Student: One phenylalanine in the target meets both a strand and a loop of the binder. What protein is it part of?

Tutor: A peptidyl-prolyl cis-trans isomerase from Alphaproteobacteria, possibly just one domain, paired here with a 65-residue minibinder. All structures and binding effects here are predictions, not laboratory measurements.

Student: The target sequence is: MTTDSAAFLERVRAQPGVEAFASGLLVERLSLGADQTLPRPEASASVLVHYEGKLADGSIFDSSFARNSPAEFPLNAVVKGFSEAIQQMRPGDEIVATFPHELGYGAAGRPPVIPQSAPLQFRILLLSFFDKASGKRVGAA

The starting binder, our initial working design, is: DDDDDDEPVRGTAPLKDGDREFRVAFSGYYNRRTGELTFLLFRPSDDEEISERIREAARRVVEEQ

That phenylalanine is target Phe73, and binder Ala25 and Leu41 both touch it. Ala25, in the second strand, also meets target Ala71 and pairs backbones with Glu72. Leu41, in a loop, also contacts target Tyr51, Val78, Phe82 and Phe122, with backbone hydrogen bonds to Val79 and Tyr105. What about Ala25 to Leu with Leu41 to Lys?

Tutor: The mutant is far less likely to bind, by the model, and has no reliable placement. A charge among those greasy rings is suspect, but either mutation could be responsible.

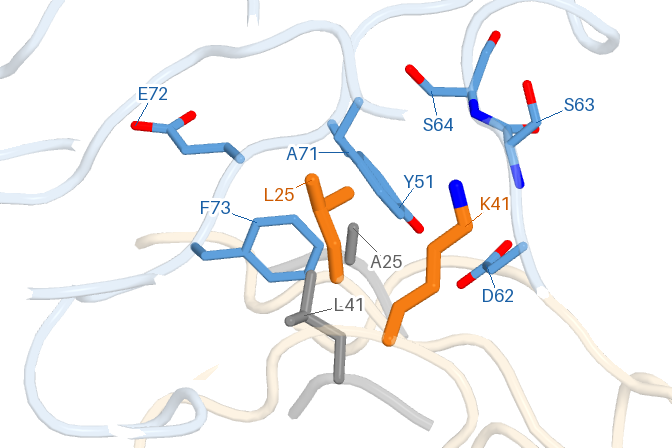
Ala25 to Leu and Leu41 to Lys, overlaid on the earlier pose near target Tyr51, Ala71 and Phe73, with old side chains gray, new ones orange and target residues blue. The close-ups each come from a single predicted structure, whose polar contacts are dashed; the text goes by what most predictions agree on, which may be fewer bonds.

Student: Binder Leu40 lies against target Phe61, Asp62, Val113 and Ile114. Suppose we make Leu40 to Phe and Leu41 to Ile?

Tutor: The computed effect is neutral. Both keep the same partners, suggesting some freedom of shape among hydrophobic side chains.

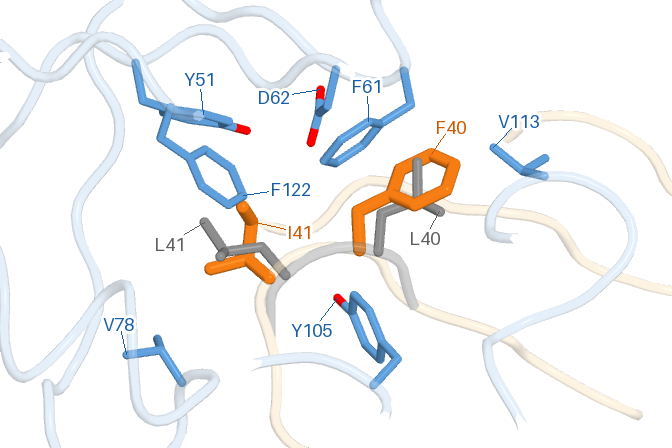
Leu40 to Phe and Leu41 to Ile beside target Tyr51, Phe61, Val113 and Phe122.

Student: And Leu41 to Lys alone, in that aromatic pocket?

Tutor: It is predicted to destabilize the complex severely, leaving no dependable pose. This mutation is enough by itself. Since isoleucine fits, the likely cost is burying a charge away from water.

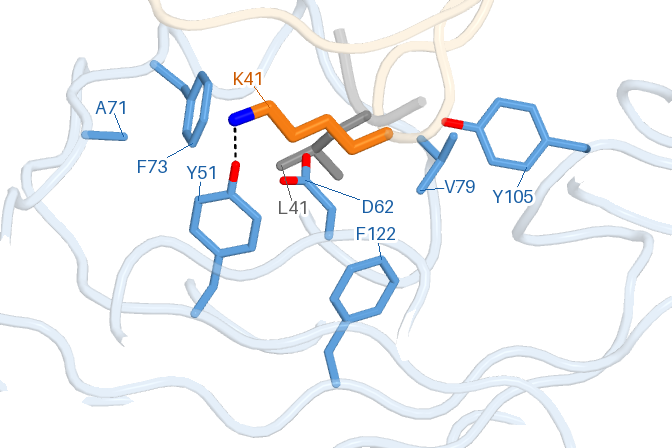
Leu41 to Lys near target Tyr51, Phe73 and Phe122.

Student: What about Ala25 to Phe, next to target Ala71 and Phe73?

Tutor: Predicted binding is about unchanged. The ring keeps alanine's contacts and reaches target Arg67, so there seems to be room, but no reward for filling it.

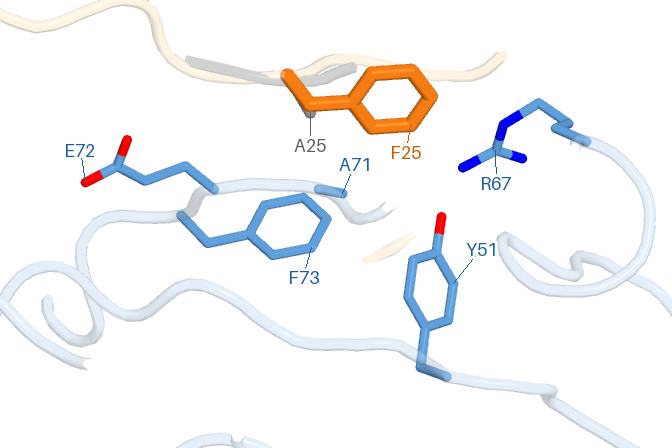
Ala25 to Phe with target Arg67, Ala71 and Phe73.

Student: Leu40 to Tyr, on the patch around target Phe61 and Ile114?

Tutor: The model finds it about as likely to bind. Tyrosine keeps leucine's partners, and binder Phe42 picks up target Val78. Position 40 apparently accepts rings, but we keep the starting design.

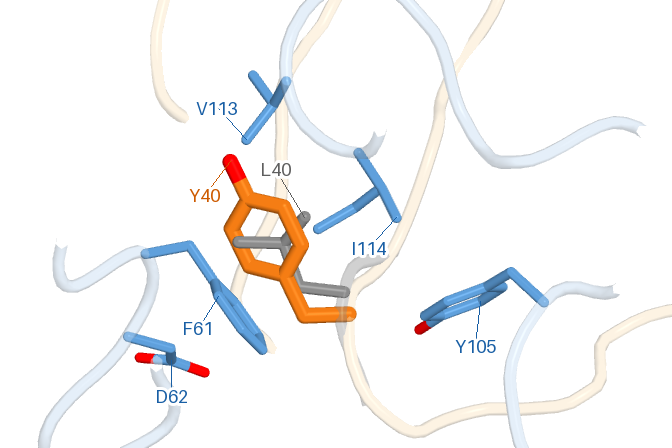
Leu40 to Tyr beside target Phe61, Asp62, Val113 and Ile114.

Student: Ile50, in the binder's helix, has no consistent target contact. What does Ile50 to Leu do?

Tutor: It is predicted to stabilize the complex. Leu50 reaches target Pro74, Asn76 and Ala77, while binder Phe42 and Arg43 gain contacts along the same loop. Leucine branches farther from the backbone, which may let the helix settle against it. This becomes the working design.

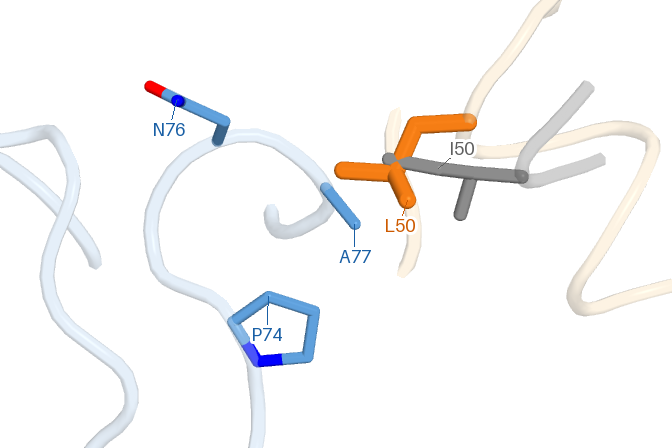
Ile50 to Leu near target Pro74, Asn76 and Ala77, with the old binder overlaid on the new pose.

Student: Binder Phe42 now touches target Phe73, Ala77 and Val78. Arg43 runs along target Asn76 to Val79, bonding to the backbones of Leu75, Ala77 and Val78. What of Phe42 to Ile with Arg43 to Gln?

Tutor: The pair is computed to be favorable, and both carry forward. Ile42 keeps only target Phe73. Gln43 retains the Ala77 backbone bond, lies against target Val79 and Tyr105, and hydrogen-bonds to Arg110. Binder Ser45 and Asp47 gain bonds to the backbone of target Asn76, though Leu40 and Leu41 lose some contacts. A neutral amide may suit target Arg110 better than another positive charge, but neither mutation can claim sole credit.

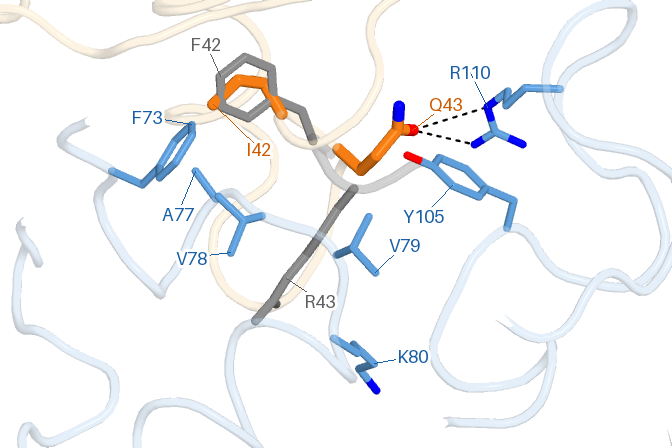
Phe42 to Ile and Arg43 to Gln among target Phe73, Ala77, Tyr105 and Arg110.

Student: How about Ala25 to Ser, where the binder's strand pairs with target Glu72?

Tutor: By the model, it is less likely to bind. Serine adds a hydrogen bond to that backbone, but binder Arg20 loses its links to target Ser46 and Glu72. With alanine and phenylalanine both tolerated, a nonpolar side chain may suit this spot better.

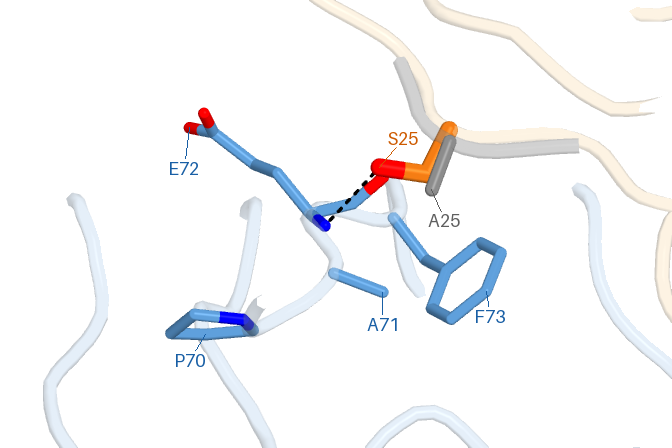
Ala25 to Ser beside target Ala71, Glu72 and Phe73.

Student: Binder Leu40 now contacts target Asp62 and Ile114, with a backbone bond to Tyr105, and binder Ile54 rests on target Pro74. Leu40 to Ile with Ile54 to Gln?

Tutor: That is computed to be highly unfavorable, with no trustworthy pose. Glutamine may spoil the helix's nonpolar contact, or isoleucine's early branch may crowd the loop. We cannot separate them.

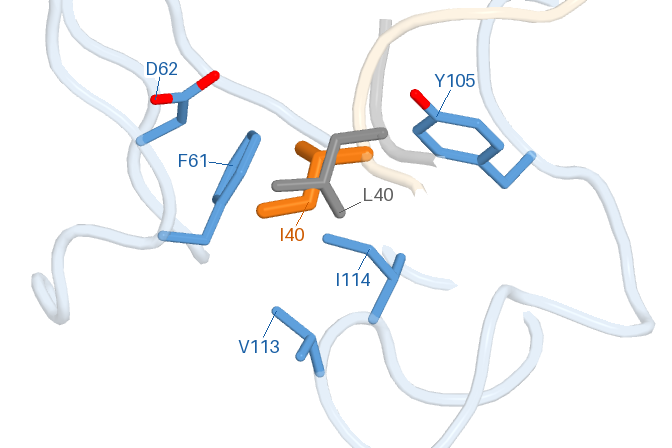
Leu40 to Ile near target Phe61, Asp62, Tyr105 and Ile114.

Student: In the binder's strands, Asp6 grazes target Pro112 and Phe39 has no lasting target contact. What about Asp6 to Leu with Phe39 to Lys?

Tutor: The mutant is predicted to destabilize the complex. The pose changes, and neither new residue holds a target contact. Perhaps Phe39 supports the binder's own fold, though the contacts cannot tell us.

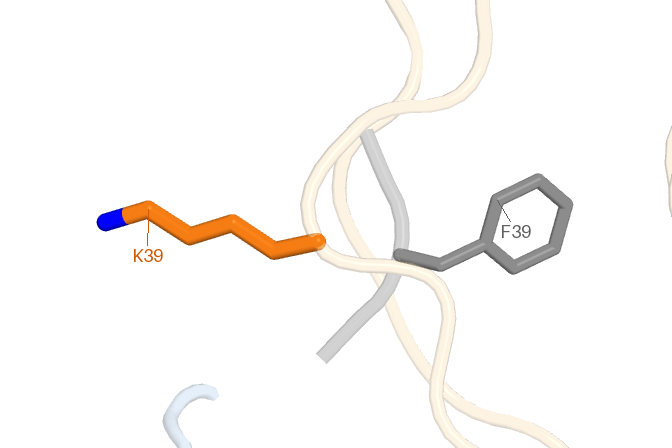
Phe39 to Lys, with the old binder overlaid on the new pose and no target residue close enough to draw.

Student: Binder Ser27 hydrogen-bonds to target Asp62. And Ser27 to Phe?

Tutor: Binding becomes less likely, by the model. The ring touches that aspartate but cannot supply the hydrogen bond, and binder Leu40 loses contact with it. A small donor probably suits the carboxylate better.

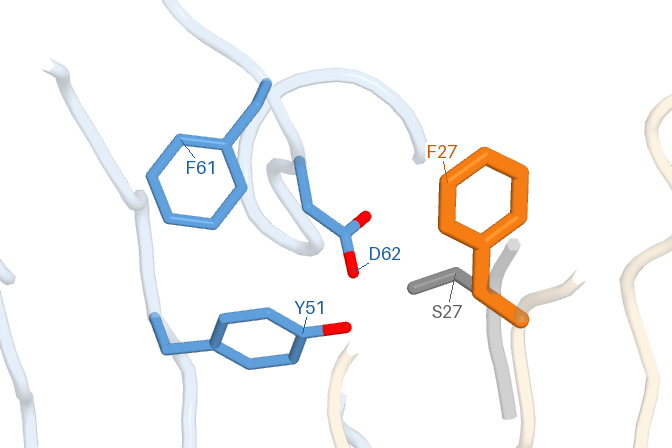
Ser27 to Phe near target Tyr51, Phe61 and Asp62.

Student: Binder Phe22 lies against target Ser46 and Glu72, and Ile42 against target Phe73. What follows from Phe22 to His with Ile42 to Ala?

Tutor: A large predicted destabilization, with no convincing arrangement of the complex. Both mutations reduce nonpolar surface at the interface, so either or both could matter.

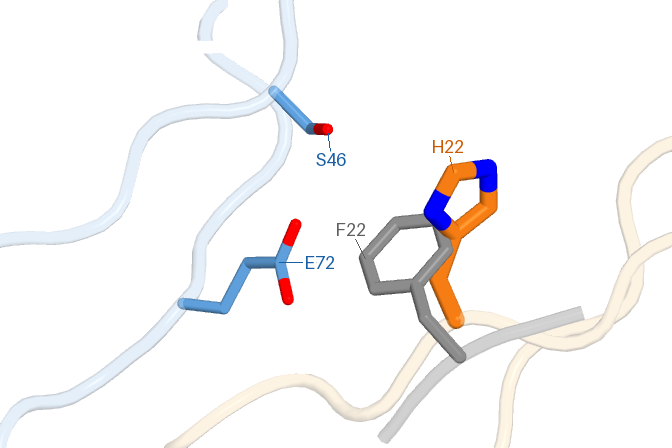
Phe22 to His, overlaid on the earlier pose beside target Ser46 and Glu72.

Student: Take Ala25 to Ser by target Phe73, Ser27 to Met at target Asp62, and Gly35 to Arg, which starts without a stable target contact.

Tutor: Together they are computed to be strongly unfavorable. Met27 touches target Asp62 without a hydrogen bond, and Arg35 finds no partner. Ser25 again bonds to the target's Glu72 backbone while binder Arg20 loses its polar links. The larger penalty suggests costs beyond Ser25.

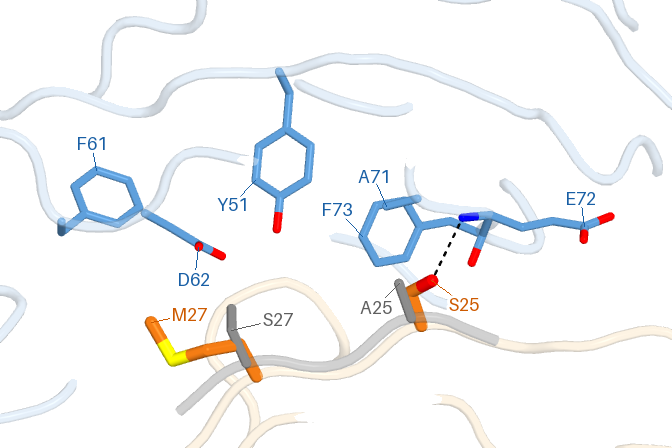
Ala25 to Ser and Ser27 to Met near target Asp62, Glu72 and Phe73.

Student: Binder Arg20 forms a salt bridge with target Glu72, bonds to Ser46 and touches Phe130, close to positively charged Arg137. Binder Arg23 brushes target Glu72. What about Arg20 to Glu, Arg23 to Glu and Ser27 to Lys, at the Asp62 contact?

Tutor: The model makes this mutant much less likely to bind. Glu20 does form a salt bridge with target Arg137, and Lys27 with target Asp62. But Arg20's polar links disappear, Glu23 sits by the like-charged target Glu72, and binder Val24, Leu40 and Leu41 each lose contact surface. The new charge pairs apparently cannot repay those losses.

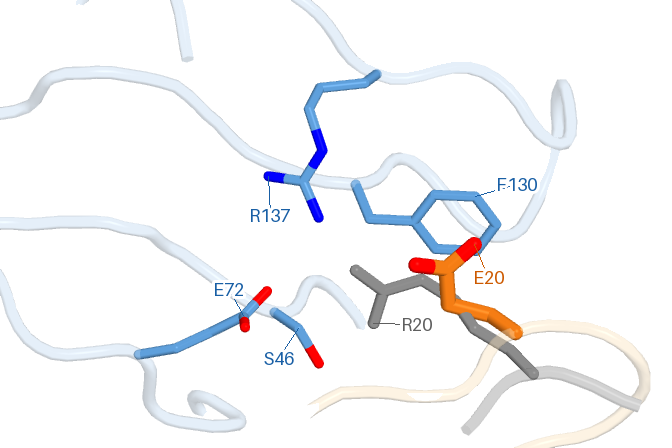
Arg20 to Glu among target Ser46, Glu72, Phe130 and Arg137.

Student: Phe39 to Tyr, at a position that makes no regular target contact?

Tutor: It is computed to be unfavorable. Tyrosine only skims target Arg110, which does not explain the result. Both replacements at position 39 add polarity, so the binder's own packing may suffer.

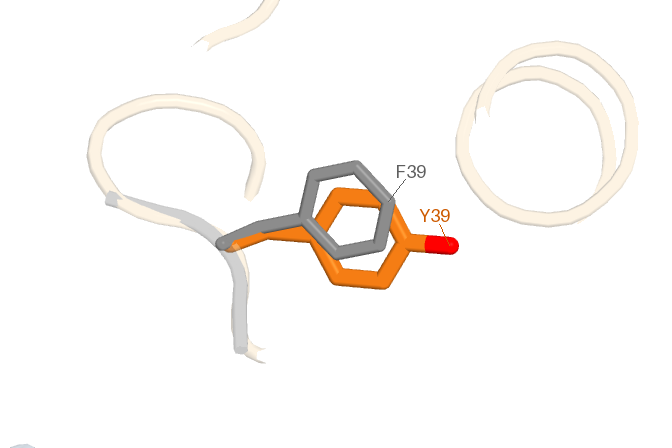
Phe39 to Tyr, with no target residue close enough to draw.

Student: Binder Asp3 and Asp6 lightly touch target Pro112, and binder Asp46 contacts and pairs backbones with target Asn76. What of Asp3 to Tyr, Asp6 to Leu and Asp46 to Glu?

Tutor: This set is predicted to stabilize the complex and joins the working design. Tyr3 and Leu6 both rest on target Pro112, Glu46 keeps the Asn76 contacts, and binder Ser51 reaches target Ala77. Proline's nonpolar ring plausibly prefers these neighbours to aspartates. Still, no mutation is isolated, and Leu6 also appears in the unfavorable pair with Lys39.

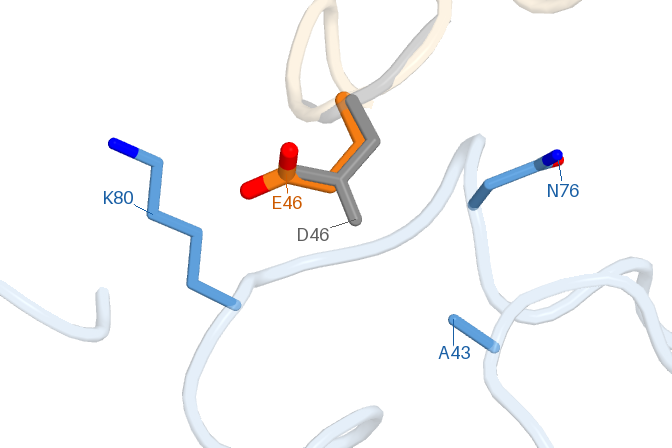
Asp46 to Glu near target Ala43, Asn76 and Lys80.

Student: Binder Leu15 just reaches target Pro74, while Ala25 and Ile42 touch target Phe73. Leu15 to Phe, Ala25 to Leu and Ile42 to Asn?

Tutor: The mutant is far less likely to bind, by the model, and has no credible pose. A polar Asn42 against that ring is a plausible cause, but the other mutations may contribute.

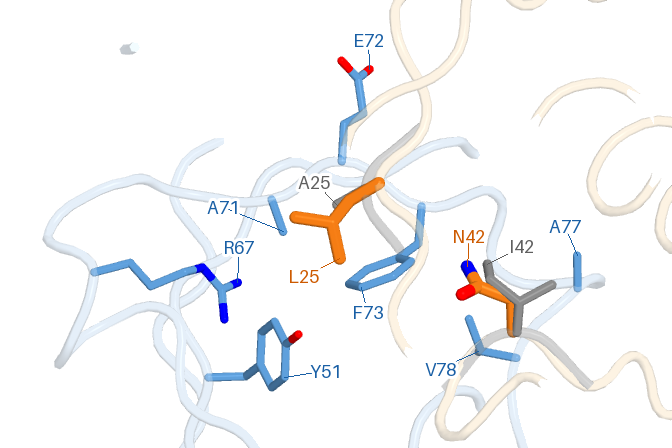
Ala25 to Leu and Ile42 to Asn near target Ala71, Phe73 and Ala77.

Student: Which design comes out best overall?

Tutor: The one carrying Asp3 to Tyr, Asp6 to Leu, Phe42 to Ile, Arg43 to Gln, Asp46 to Glu and Ile50 to Leu. It has a confidently modelled interface and is predicted to be far more likely to bind than the start. Its sequence is: DDYDDLEPVRGTAPLKDGDREFRVAFSGYYNRRTGELTFLLIQPSEDEELSERIREAARRVVEEQ

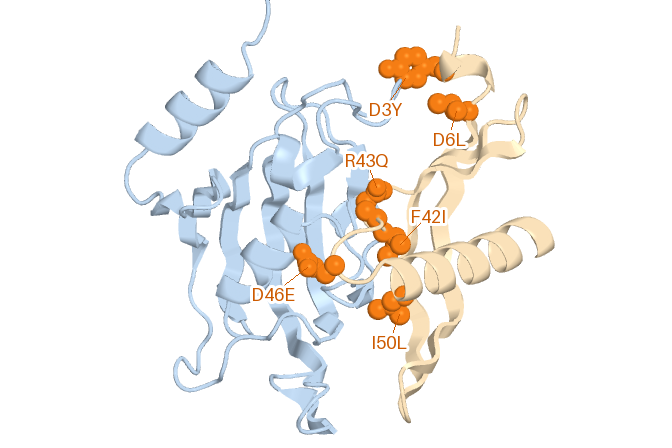
The final complex, with the target pale blue, the binder pale orange and side chains that differ from the start as orange spheres.

Student: So what does this target want from a binder?

Tutor: The predictions favor a hydrophobic anchor at binder position 41, in the pocket of target Tyr51, Phe73, Phe82 and Phe122. Position 40 accepts leucine or an aromatic ring. Along the strand pairing with target Glu72, they favor a nonpolar residue at 25 and a small hydrogen-bond donor at 27 for target Asp62. Leucine at 50 suits target Pro74 and Ala77.

Evidence from combined mutations, which is less certain, supports keeping Arg20, Phe22 and Ile54 in the binder. It also points to isoleucine at 42, glutamine at 43 facing target Arg110, and hydrophobic side chains at 3 and 6 over target Pro112.

The predictions argue against lysine in the pocket, serine at 25, bulk at 27 and more polar replacements for binder Phe39. A new hydrogen bond or salt bridge is no assurance of a predicted gain when existing contacts are lost with it.